# Antibody changes against an excisionase family DNA binding protein

The target is an excisionase family DNA binding protein from Actinomycetes: MDSEDRLLTPGEVAALFRVDPKTVTRWAAAGRISSIRTPGGHRRFRESEVKKLLFGERGGPPPEQP

The starting antibody Fv, with each chain numbered sequentially: VH: EVQLVESGGGLVQPGGSLRLSCAASGFTDPLLFMHWVRQAPGKGLEWVGLIIRELEEKIYDPKFQDRATISADNSKNTAYLQMNSLRAEDTAVYYCAREYGYRFDYWGQGTLVTVSS VL: DIQMTQSPSSLSASVGDRVTITCRASRDISNSLNWYQQKPGKAPKVLIYYANRLEEGVPSRFSGSGSGTDYTLTISSLQPEDFATYYCLQNYTSPLTFGQGTKVEIK

The predicted pose of the binder on its target:
């Protein structure tokens, strides 16, 4: 169990990529980025997977913002 | 060794088209964000656009959007900039740059495009 | 679109001088600002990102400061190899925009 792996909203992922949240949702629908659905149908994204995509295994911490 | 190498520059006539290439080699961390930046002779830097390669997302400065196309061939680690309807003011050195950690940490040497009648 | 205004457009200074270059954004960019150095005939090279973070391998005489709309690059003791043009870049929102550049000449 990855108890410390935070789940991000589409808006939080969008901030990391500096794109519109709708773009992130479109990526998830196309299977280009992994996502989880809540019981209410909202998408969430594992922070570790998103950061691996952005920064790889090295994982250098970006600025909080953008 | 980590490198970005642009190619495809040259002399073109007004109204013509050109495709520039940016070949990447030696990267061990993500090559996800690839940008195109140009610089007219004696002038400053101007951002053209980017591709988010693995996500197939392209973002352009609006002034280029109707005549520029950015693409990639991920099997060749190469990004492309296609420019159509070229004008004299498009004469510039065109750079590709990798973004990692919110800055352009690697740049190619640039390729010169001259638009002249 | 966010306009970036650099000042001065050029300056001359002696080796050892403290040099400051300013960059003003047309609206708040929340520290999403890079500084680049470009020498004639070469591609730009990043010095500072996120307003005040020094890129690895860049000499510590370079520093960045500022917030909101107003940002500064400082060279604490100018060296002969610092002859170059310096650009700020905002990467807060697309389209990304550069300042017009500041040419630094060594006397």
């Amino acid at each position: 169990m990855d108890s410390e792996d935070r789940l991000l909203t589409p808006g939080e992922v969008a901030a990391l990529f500096r794109v519109d949240p709708k773009t992130v949702t479109r990526w998830a629908a196309a299977g280009r980025i992994s996502s989880i659905r809540t019981p209410g149908g909202h998408r969430r994204f594992r922070e570790s997977e998103v950061k691996k995509l952005l920064f790889g295994e090295r994982g250098g911490p970006p600025p909080e913002q953008p | 060794e980590v490198q970005l190498v642009e190619s495809g520059g040259g002399l073109v006539q007004p109204g013509g088209s050109l495709r520039l290439s940016c070949a990447a080699s030696g990267f061990t961390d993500p090559l996800l964000f690839m940008h195109w930046v140009r610089q007219a002779p004696g002038k400053g830097l101007e951002w053209v656009g980017l591709i988010i390669r693995e996500l197939e997302e392209k973002i352009y400065d609006p002034k280029f959007q109707d005549r520029a196309t950015i693409s990639a061939d991920n099997s060749k680690n190469t990004a492309y900039l296609q420019m159509n309807s070229l004008r004299a003011e498009d004469t510039a050195v065109y750079y590709c740059a990798r973004e990692y950690g919110y800055r352009f940490d690697y740049w190619g040497q640039g390729t010169l495009v001259t638009v002249s009648s | 679109d966010i306009q970036m205004t650099q000042s001065p457009s050029s300056l001359s200074a002696s080796v050892g001088d403290r040099v400051t270059i300013t960059c003003r954004a047309s609206r708040d960019i929340s520290n999403s600002l890079n500084w680049y150095q470009q020498k004639p005939g070469k591609a730009p090279k990043v010095l500072i990102y996120y307003a005040n973070r020094l890129e690895e391998g860049v000499p510590s005489r370079f520093s960045g400061s500022g917030s909101g709309t107003d940002y500064t690059l400082t060279i604490s003791s100018l060296q002969p190899e610092d002859f170059a043009t310096y650009y700020c870049l905002q990467n807060y929102t697309s389209p990304l925009t550069f300042g017009q550049g500041t040419k630094v000449e060594i006397k």

All structures and changes in binding described here are predictions, not measurements.

## Round 1

Heavy Glu56 forms a salt bridge with target Arg32, heavy Tyr100 hydrogen-bonds to target Arg58 and the Phe55 backbone, and light Tyr50 rests on target Pro63 and Gln65. What follows from changing heavy glutamate 56 to tyrosine, heavy tyrosine 100 to glutamate and light tyrosine 50 to asparagine?

The model finds binding much less likely and cannot place the antibody reliably. Removing two contacting rings may be responsible. The starting design remains the incumbent.

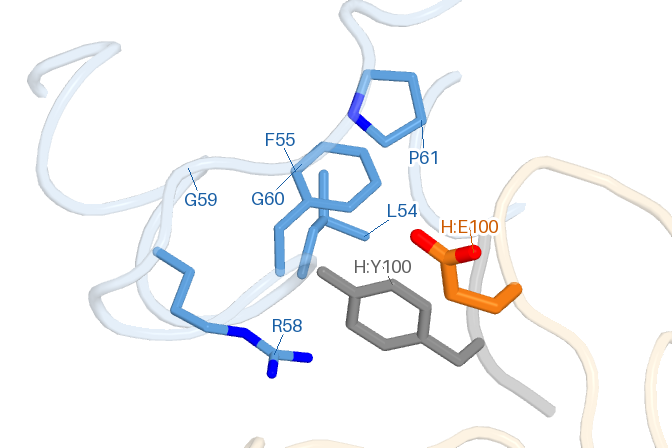
Heavy tyrosine 100 to glutamate near target Phe55 and Arg58, with the old side chain gray, the new one orange and target residues blue. Each close-up shows one of several predicted models, with close polar atoms joined by dashes; a bond that most other predictions lack is treated as absent in the text.

## Round 2

What if the only change is heavy glutamate 56 to proline, at the CDR-H2 position paired with target Arg32?

This variant is more likely to bind, by the model, and becomes the incumbent. Proline only grazes Arg32, so the salt bridge seems dispensable. Heavy Ile52 gains contact with target Phe17 and light Tyr49 with Pro63, while heavy Leu55 leaves target Leu53. Proline may stiffen the loop in a useful shape.

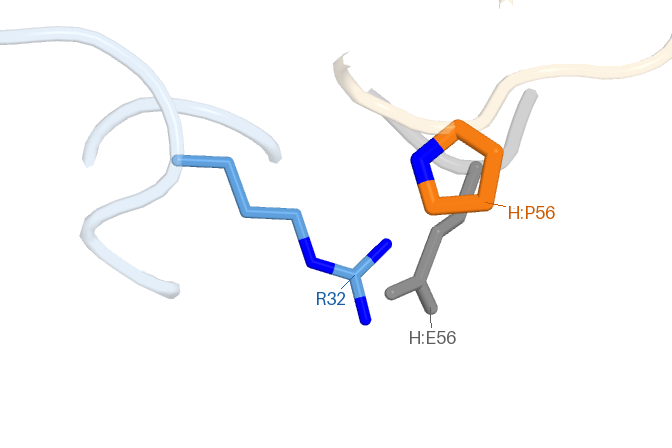
Heavy glutamate 56 to proline beside target Arg32.

## Round 3

Heavy Leu32 lies against target Leu53 and Leu54, heavy Leu55 against Phe17, Trp27 and Arg32, and heavy Tyr100 against Phe55. How do heavy leucine 32 to isoleucine, leucine 55 to glutamate and tyrosine 100 to tryptophan fare together?

Predicted binding becomes far less likely, with no dependable complex. Putting a charge against the target's aromatic rings is one plausible cost.

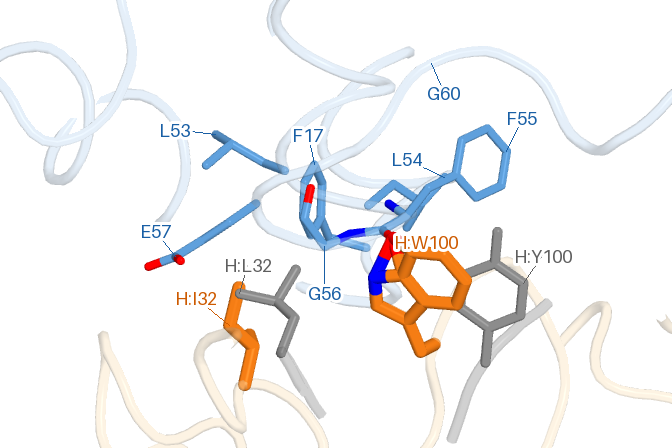
Heavy tyrosine 100 to tryptophan and leucine 32 to isoleucine near target Leu53, Leu54 and Phe55.

## Round 4

Light Tyr49, in the framework, contacts target Pro63; light Tyr92 brushes Arg18; light Ser94 has no steady partner. What comes of light tyrosine 49 to tryptophan, tyrosine 92 to tryptophan and serine 94 to aspartate?

The model rates this design much less likely to bind and leaves its placement uncertain. The sparse original contacts do not explain why.

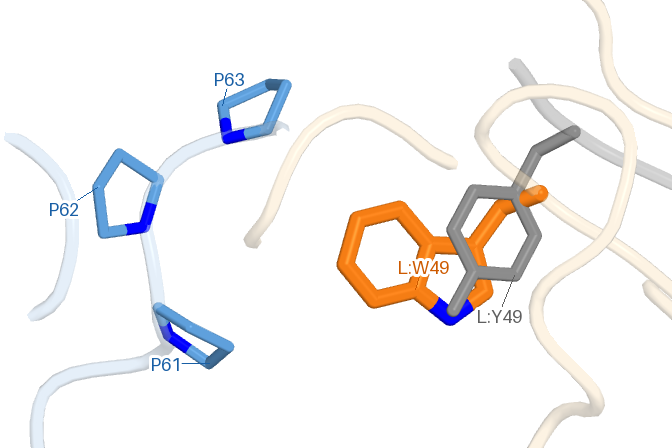
Light tyrosine 49 to tryptophan beside target Pro61, Pro62 and Pro63.

## Round 5

Heavy Glu57 forms a salt bridge with target Arg26, hydrogen-bonds to Trp27 and lies against Thr23 and Trp27. What does heavy glutamate 57 to aspartate do?

This single change makes binding far less likely in the model, and no reliable arrangement emerges. Aspartate keeps the charge but is one carbon shorter, so it probably cannot reach both Arg26 and Trp27.

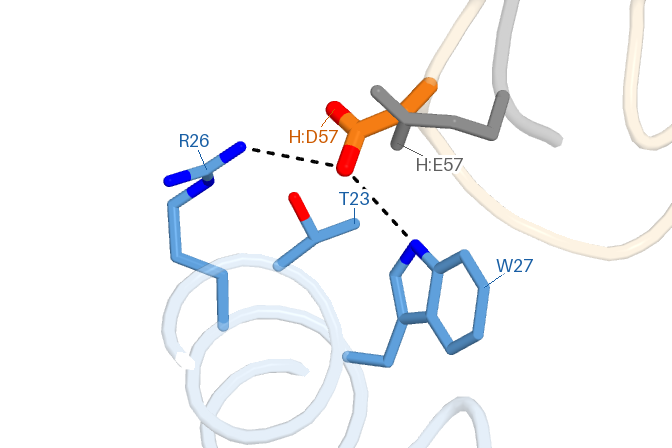
Heavy glutamate 57 to aspartate among target Thr23, Arg26 and Trp27.

## Round 6

Heavy Leu32 meets target Leu53 and Leu54, light Tyr49 meets Pro63, and light Ser94 lacks a steady contact. What about heavy leucine 32 to valine, light tyrosine 49 to phenylalanine and light serine 94 to alanine?

By the model, the trio is much less likely to bind. Val32 only skims the target leucines, Phe49 only skims Pro63 and Glu64, and Ala94 remains unengaged. Heavy Leu55 also stops packing against Arg32. Looser packing is a likely cause.

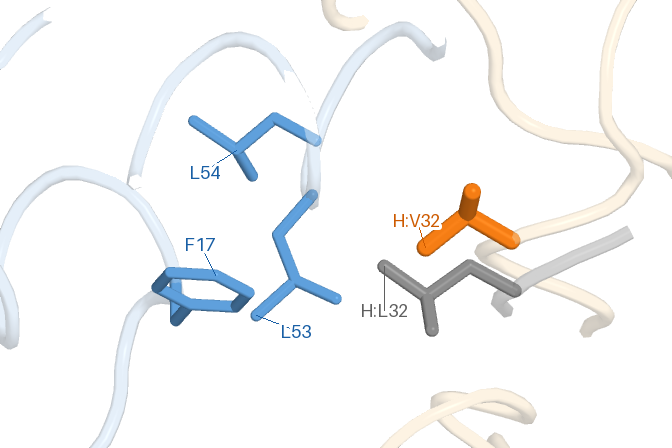
Heavy leucine 32 to valine near target Phe17, Leu53 and Leu54.

## Round 7

Heavy Leu55 covers target Phe17 and Trp27, heavy Tyr100 hydrogen-bonds to the Phe55 and Gly60 backbone, and light Tyr49 touches Pro63. Where do heavy leucine 55 to glutamate, heavy tyrosine 100 to glutamine and light tyrosine 49 to methionine lead?

The predicted chance of binding falls steeply, and the complex is unresolved. As in round 3, heavy positions 55 and 100 change together, so their effects cannot be separated.

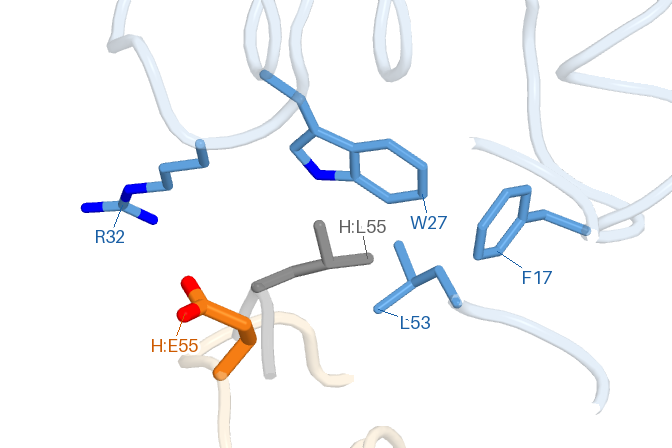
Heavy leucine 55 to glutamate near target Phe17 and Trp27, overlaid on the incumbent's pose.

## Round 8

Heavy Pro30 sits on target Phe55 and Gly56. Heavy Tyr102 contacts Leu16, Arg18 and Phe55, hydrogen-bonding to the Leu16 backbone, and light Asn91 makes a backbone hydrogen bond to Arg18. What results from heavy proline 30 to isoleucine, heavy tyrosine 102 to tryptophan and light asparagine 91 to glutamate?

Binding is less likely, by the model. Glu91 forms a salt bridge with Arg18, but Ile30 loses Gly56, and Trp102 reaches Pro63 while giving up Arg18 and the Leu16 hydrogen bond. Light Tyr49 also leaves Pro63. These losses apparently outweigh the new charge pair.

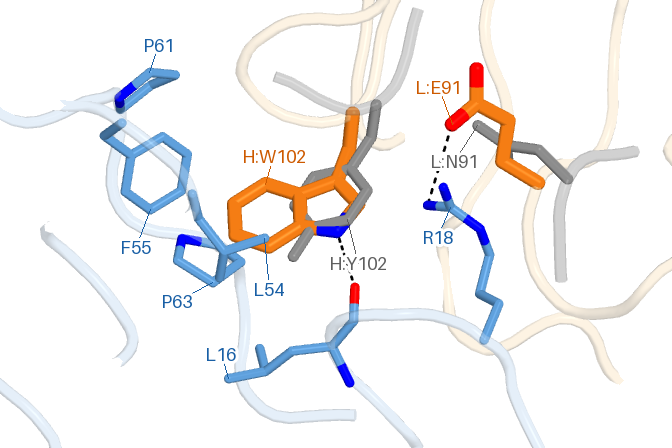
Heavy tyrosine 102 to tryptophan and light asparagine 91 to glutamate near target Leu16, Arg18 and Phe55.

## Round 9

Heavy Pro30 and Tyr102 flank target Phe55, while light Glu56 has no steady target contact. How does the design respond to heavy proline 30 to leucine, heavy tyrosine 102 to tryptophan and light glutamate 56 to aspartate?

The model judges it less likely to bind than the incumbent. Trp102 keeps the Leu16 hydrogen bond and reaches Pro63, Gln65 and Pro66, but loses Arg18. Leu30 misses Gly56, light Tyr49 leaves Pro63, and Asp56 stays unengaged. Extra contact with the target's tail seems poor compensation.

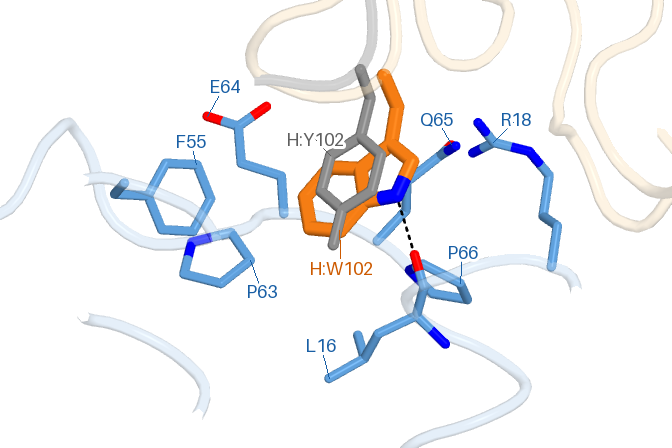
Heavy tyrosine 102 to tryptophan near target Leu16, Arg18, Phe55 and Pro63 through Pro66.

## Round 10

Heavy Ile52 lies against target Phe17 and Trp27, heavy Lys58 has no steady partner, and light Tyr92 grazes Arg18. What happens with heavy isoleucine 52 to methionine, heavy lysine 58 to isoleucine and light tyrosine 92 to isoleucine?

The result is more likely to bind, by the model, and all three changes enter the incumbent. Met52 keeps only Trp27, Ile58 stays unengaged, and Ile92 still grazes Arg18. Heavy Leu55 stops packing against Arg32. Flexible methionine may suit the Trp27 ring, but the contacts do not explain the gain.

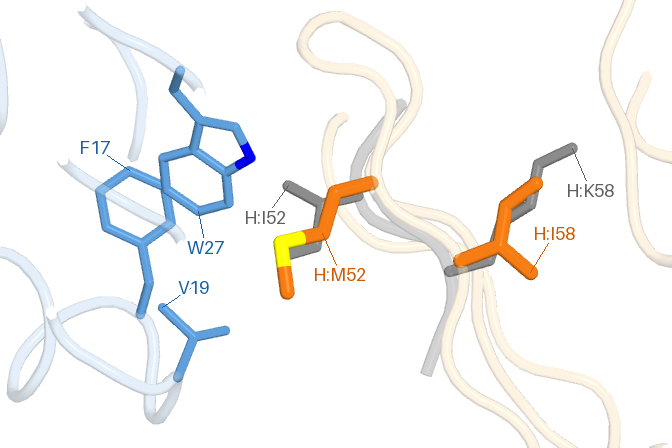
Heavy isoleucine 52 to methionine and lysine 58 to isoleucine, with target Phe17, Val19 and Trp27.

## Round 11

Heavy Glu54 brushes target Leu53, light Tyr50 now rests on Glu64 and Gln65, and light Pro95 has no steady contact. What do heavy glutamate 54 to glutamine, light tyrosine 50 to lysine and light proline 95 to leucine bring?

The model considers binding more likely, making this the new incumbent. Gln54 brushes Arg32 and Leu53, and Lys50 lies against the oppositely charged Glu64. Leu95 stays unengaged, but neighboring light Ser94 gains hydrogen bonds to the Phe17 and Arg18 backbone, and heavy Pro30 gains Leu54. Removing proline may let CDR-L3 settle closer, though no change is tested alone.

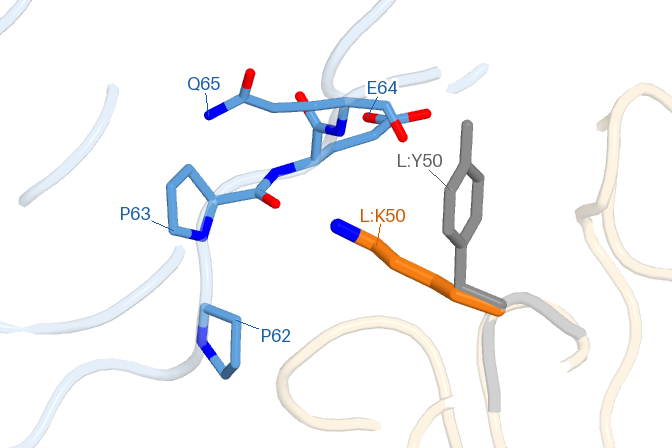
Light tyrosine 50 to lysine beside target Pro62 through Gln65.

## Round 12

In CDR-H3, heavy Glu99 forms a salt bridge with target Arg18, Gly101 skims Phe55 and Pro61, and Tyr102 hydrogen-bonds to the Leu16 backbone. What follows from heavy glutamate 99 to tyrosine, glycine 101 to tyrosine and tyrosine 102 to phenylalanine?

This version is far less likely to bind, according to the model, which cannot position it with confidence. Losing a charge and a hydroxyl, or crowding the glycine's space, could each contribute.

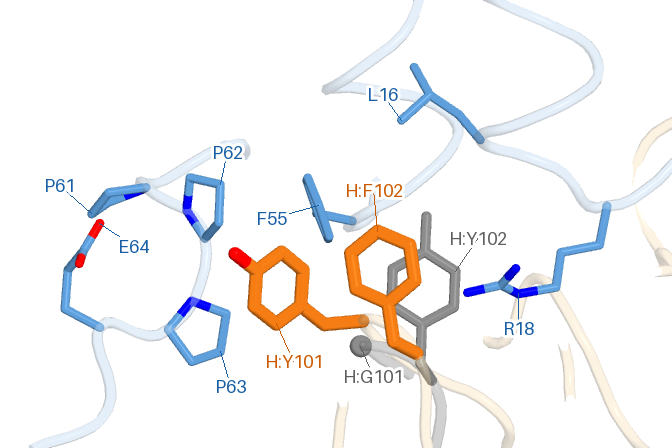
Heavy tyrosine 102 to phenylalanine and glycine 101 to tyrosine near target Leu16, Arg18 and Phe55.

## Round 13

Heavy Met52 touches target Trp27, heavy Tyr100 touches Phe55 and Gly60, and light Ser94 hydrogen-bonds to the Phe17 and Arg18 backbone. How do heavy methionine 52 to tyrosine, heavy tyrosine 100 to valine and light serine 94 to phenylalanine compare?

Binding becomes much less likely in the model, with no trustworthy structure. Neither valine nor phenylalanine offers a side-chain hydrogen bond, and the new rings may not fit.

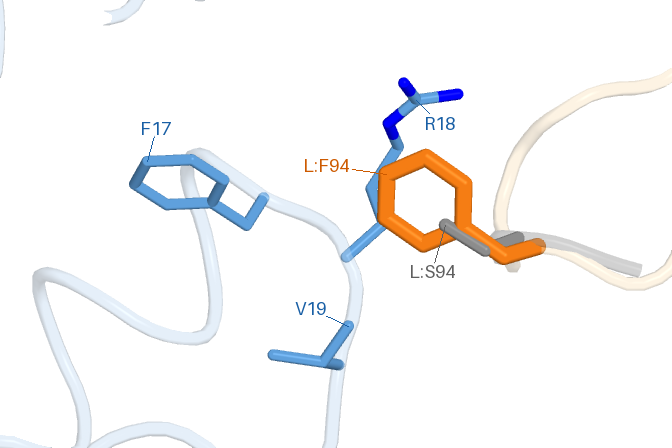
Light serine 94 to phenylalanine near target Phe17, Arg18 and Val19, overlaid on the incumbent's pose.

## Round 14

Heavy Leu32 contacts target Leu53 and Leu54, while heavy Tyr100 and light Ser94 hydrogen-bond to the target backbone. What about heavy leucine 32 to lysine, heavy tyrosine 100 to phenylalanine and light serine 94 to aspartate?

The modelled likelihood of binding drops sharply, and the docking is uncertain. Lysine brings charge to a hydrophobic patch and the other changes remove hydroxyls, any of which might matter.

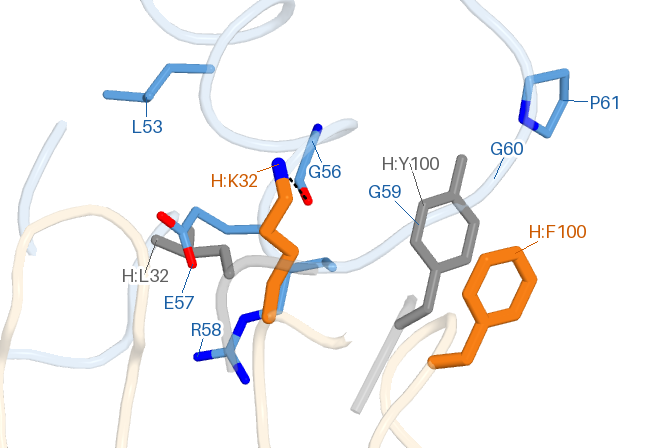
Heavy tyrosine 100 to phenylalanine and leucine 32 to lysine near target Leu53 and Gly56 through Pro61.

## Round 15

Heavy Phe33 rests on target Leu54, heavy Tyr102 on Arg18 and Phe55, and light Lys50 on Glu64. What comes of heavy phenylalanine 33 to proline, heavy tyrosine 102 to tryptophan and light lysine 50 to glutamine?

The model makes this variant much less likely to bind. Trp102 keeps the old contacts and adds Leu16 and Gln65 packing, and Gln50 moves to Gln65. Pro33, however, only grazes Leu53, and heavy Pro30 loses Leu54, Phe55 and Gly56. CDR-H1 appears to shift, and new contacts from heavy Asp29 and Leu32 seem not to compensate.

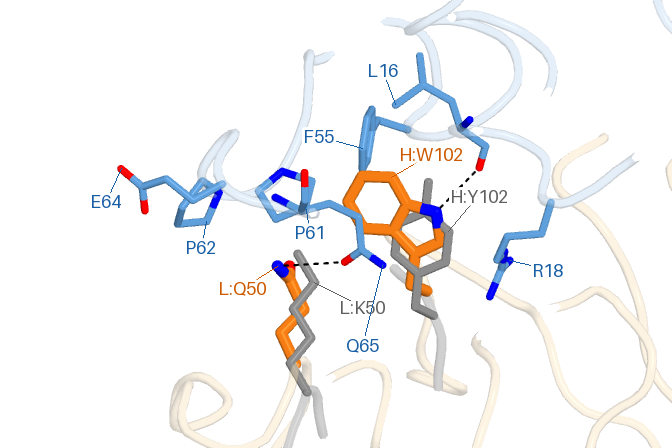
Heavy tyrosine 102 to tryptophan and light lysine 50 to glutamine near target Arg18, Phe55, Glu64 and Gln65.

## The final design

The round 11 design is the best overall and, by the model, far more likely to bind than the start. Its confidently predicted interface carries forward heavy Met52, Gln54, Pro56 and Ile58, and light Lys50, Ile92 and Leu95.

Its sequence is: VH: EVQLVESGGGLVQPGGSLRLSCAASGFTDPLLFMHWVRQAPGKGLEWVGLIMRQLPEIIYDPKFQDRATISADNSKNTAYLQMNSLRAEDTAVYYCAREYGYRFDYWGQGTLVTVSS VL: DIQMTQSPSSLSASVGDRVTITCRASRDISNSLNWYQQKPGKAPKVLIYKANRLEEGVPSRFSGSGSGTDYTLTISSLQPEDFATYYCLQNITSLLTFGQGTKVEIK

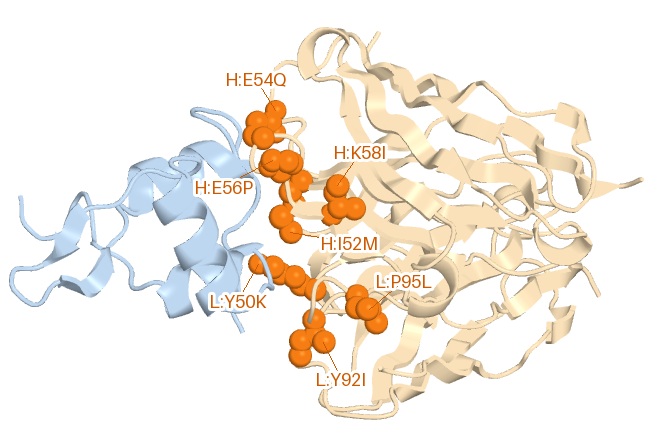
The final complex, with the target pale blue, the binder pale orange and side chains that differ from the start as orange spheres.

## What this target wants

The predictions favor hydrophobic cover for two target patches: heavy Pro30, Leu32 and Phe33 on Leu53 through Gly56, and heavy Met52 and Leu55 on Trp27 and Phe17. They favor glutamate at heavy 57, long enough to reach target Arg26 and Trp27, and retain heavy Glu99 against Arg18. Hydrogen bonds to the target backbone come from heavy Tyr100 and Tyr102 and the small, polar light Ser94. Proline at heavy 56 is preferred to a salt bridge with Arg32.

The clearest change to avoid is shortening heavy Glu57. Charges on the hydrophobic patches, replacements for heavy Tyr100 or Pro30, and tryptophan at heavy 102 also appear only in designs predicted less likely to bind, though always alongside other changes.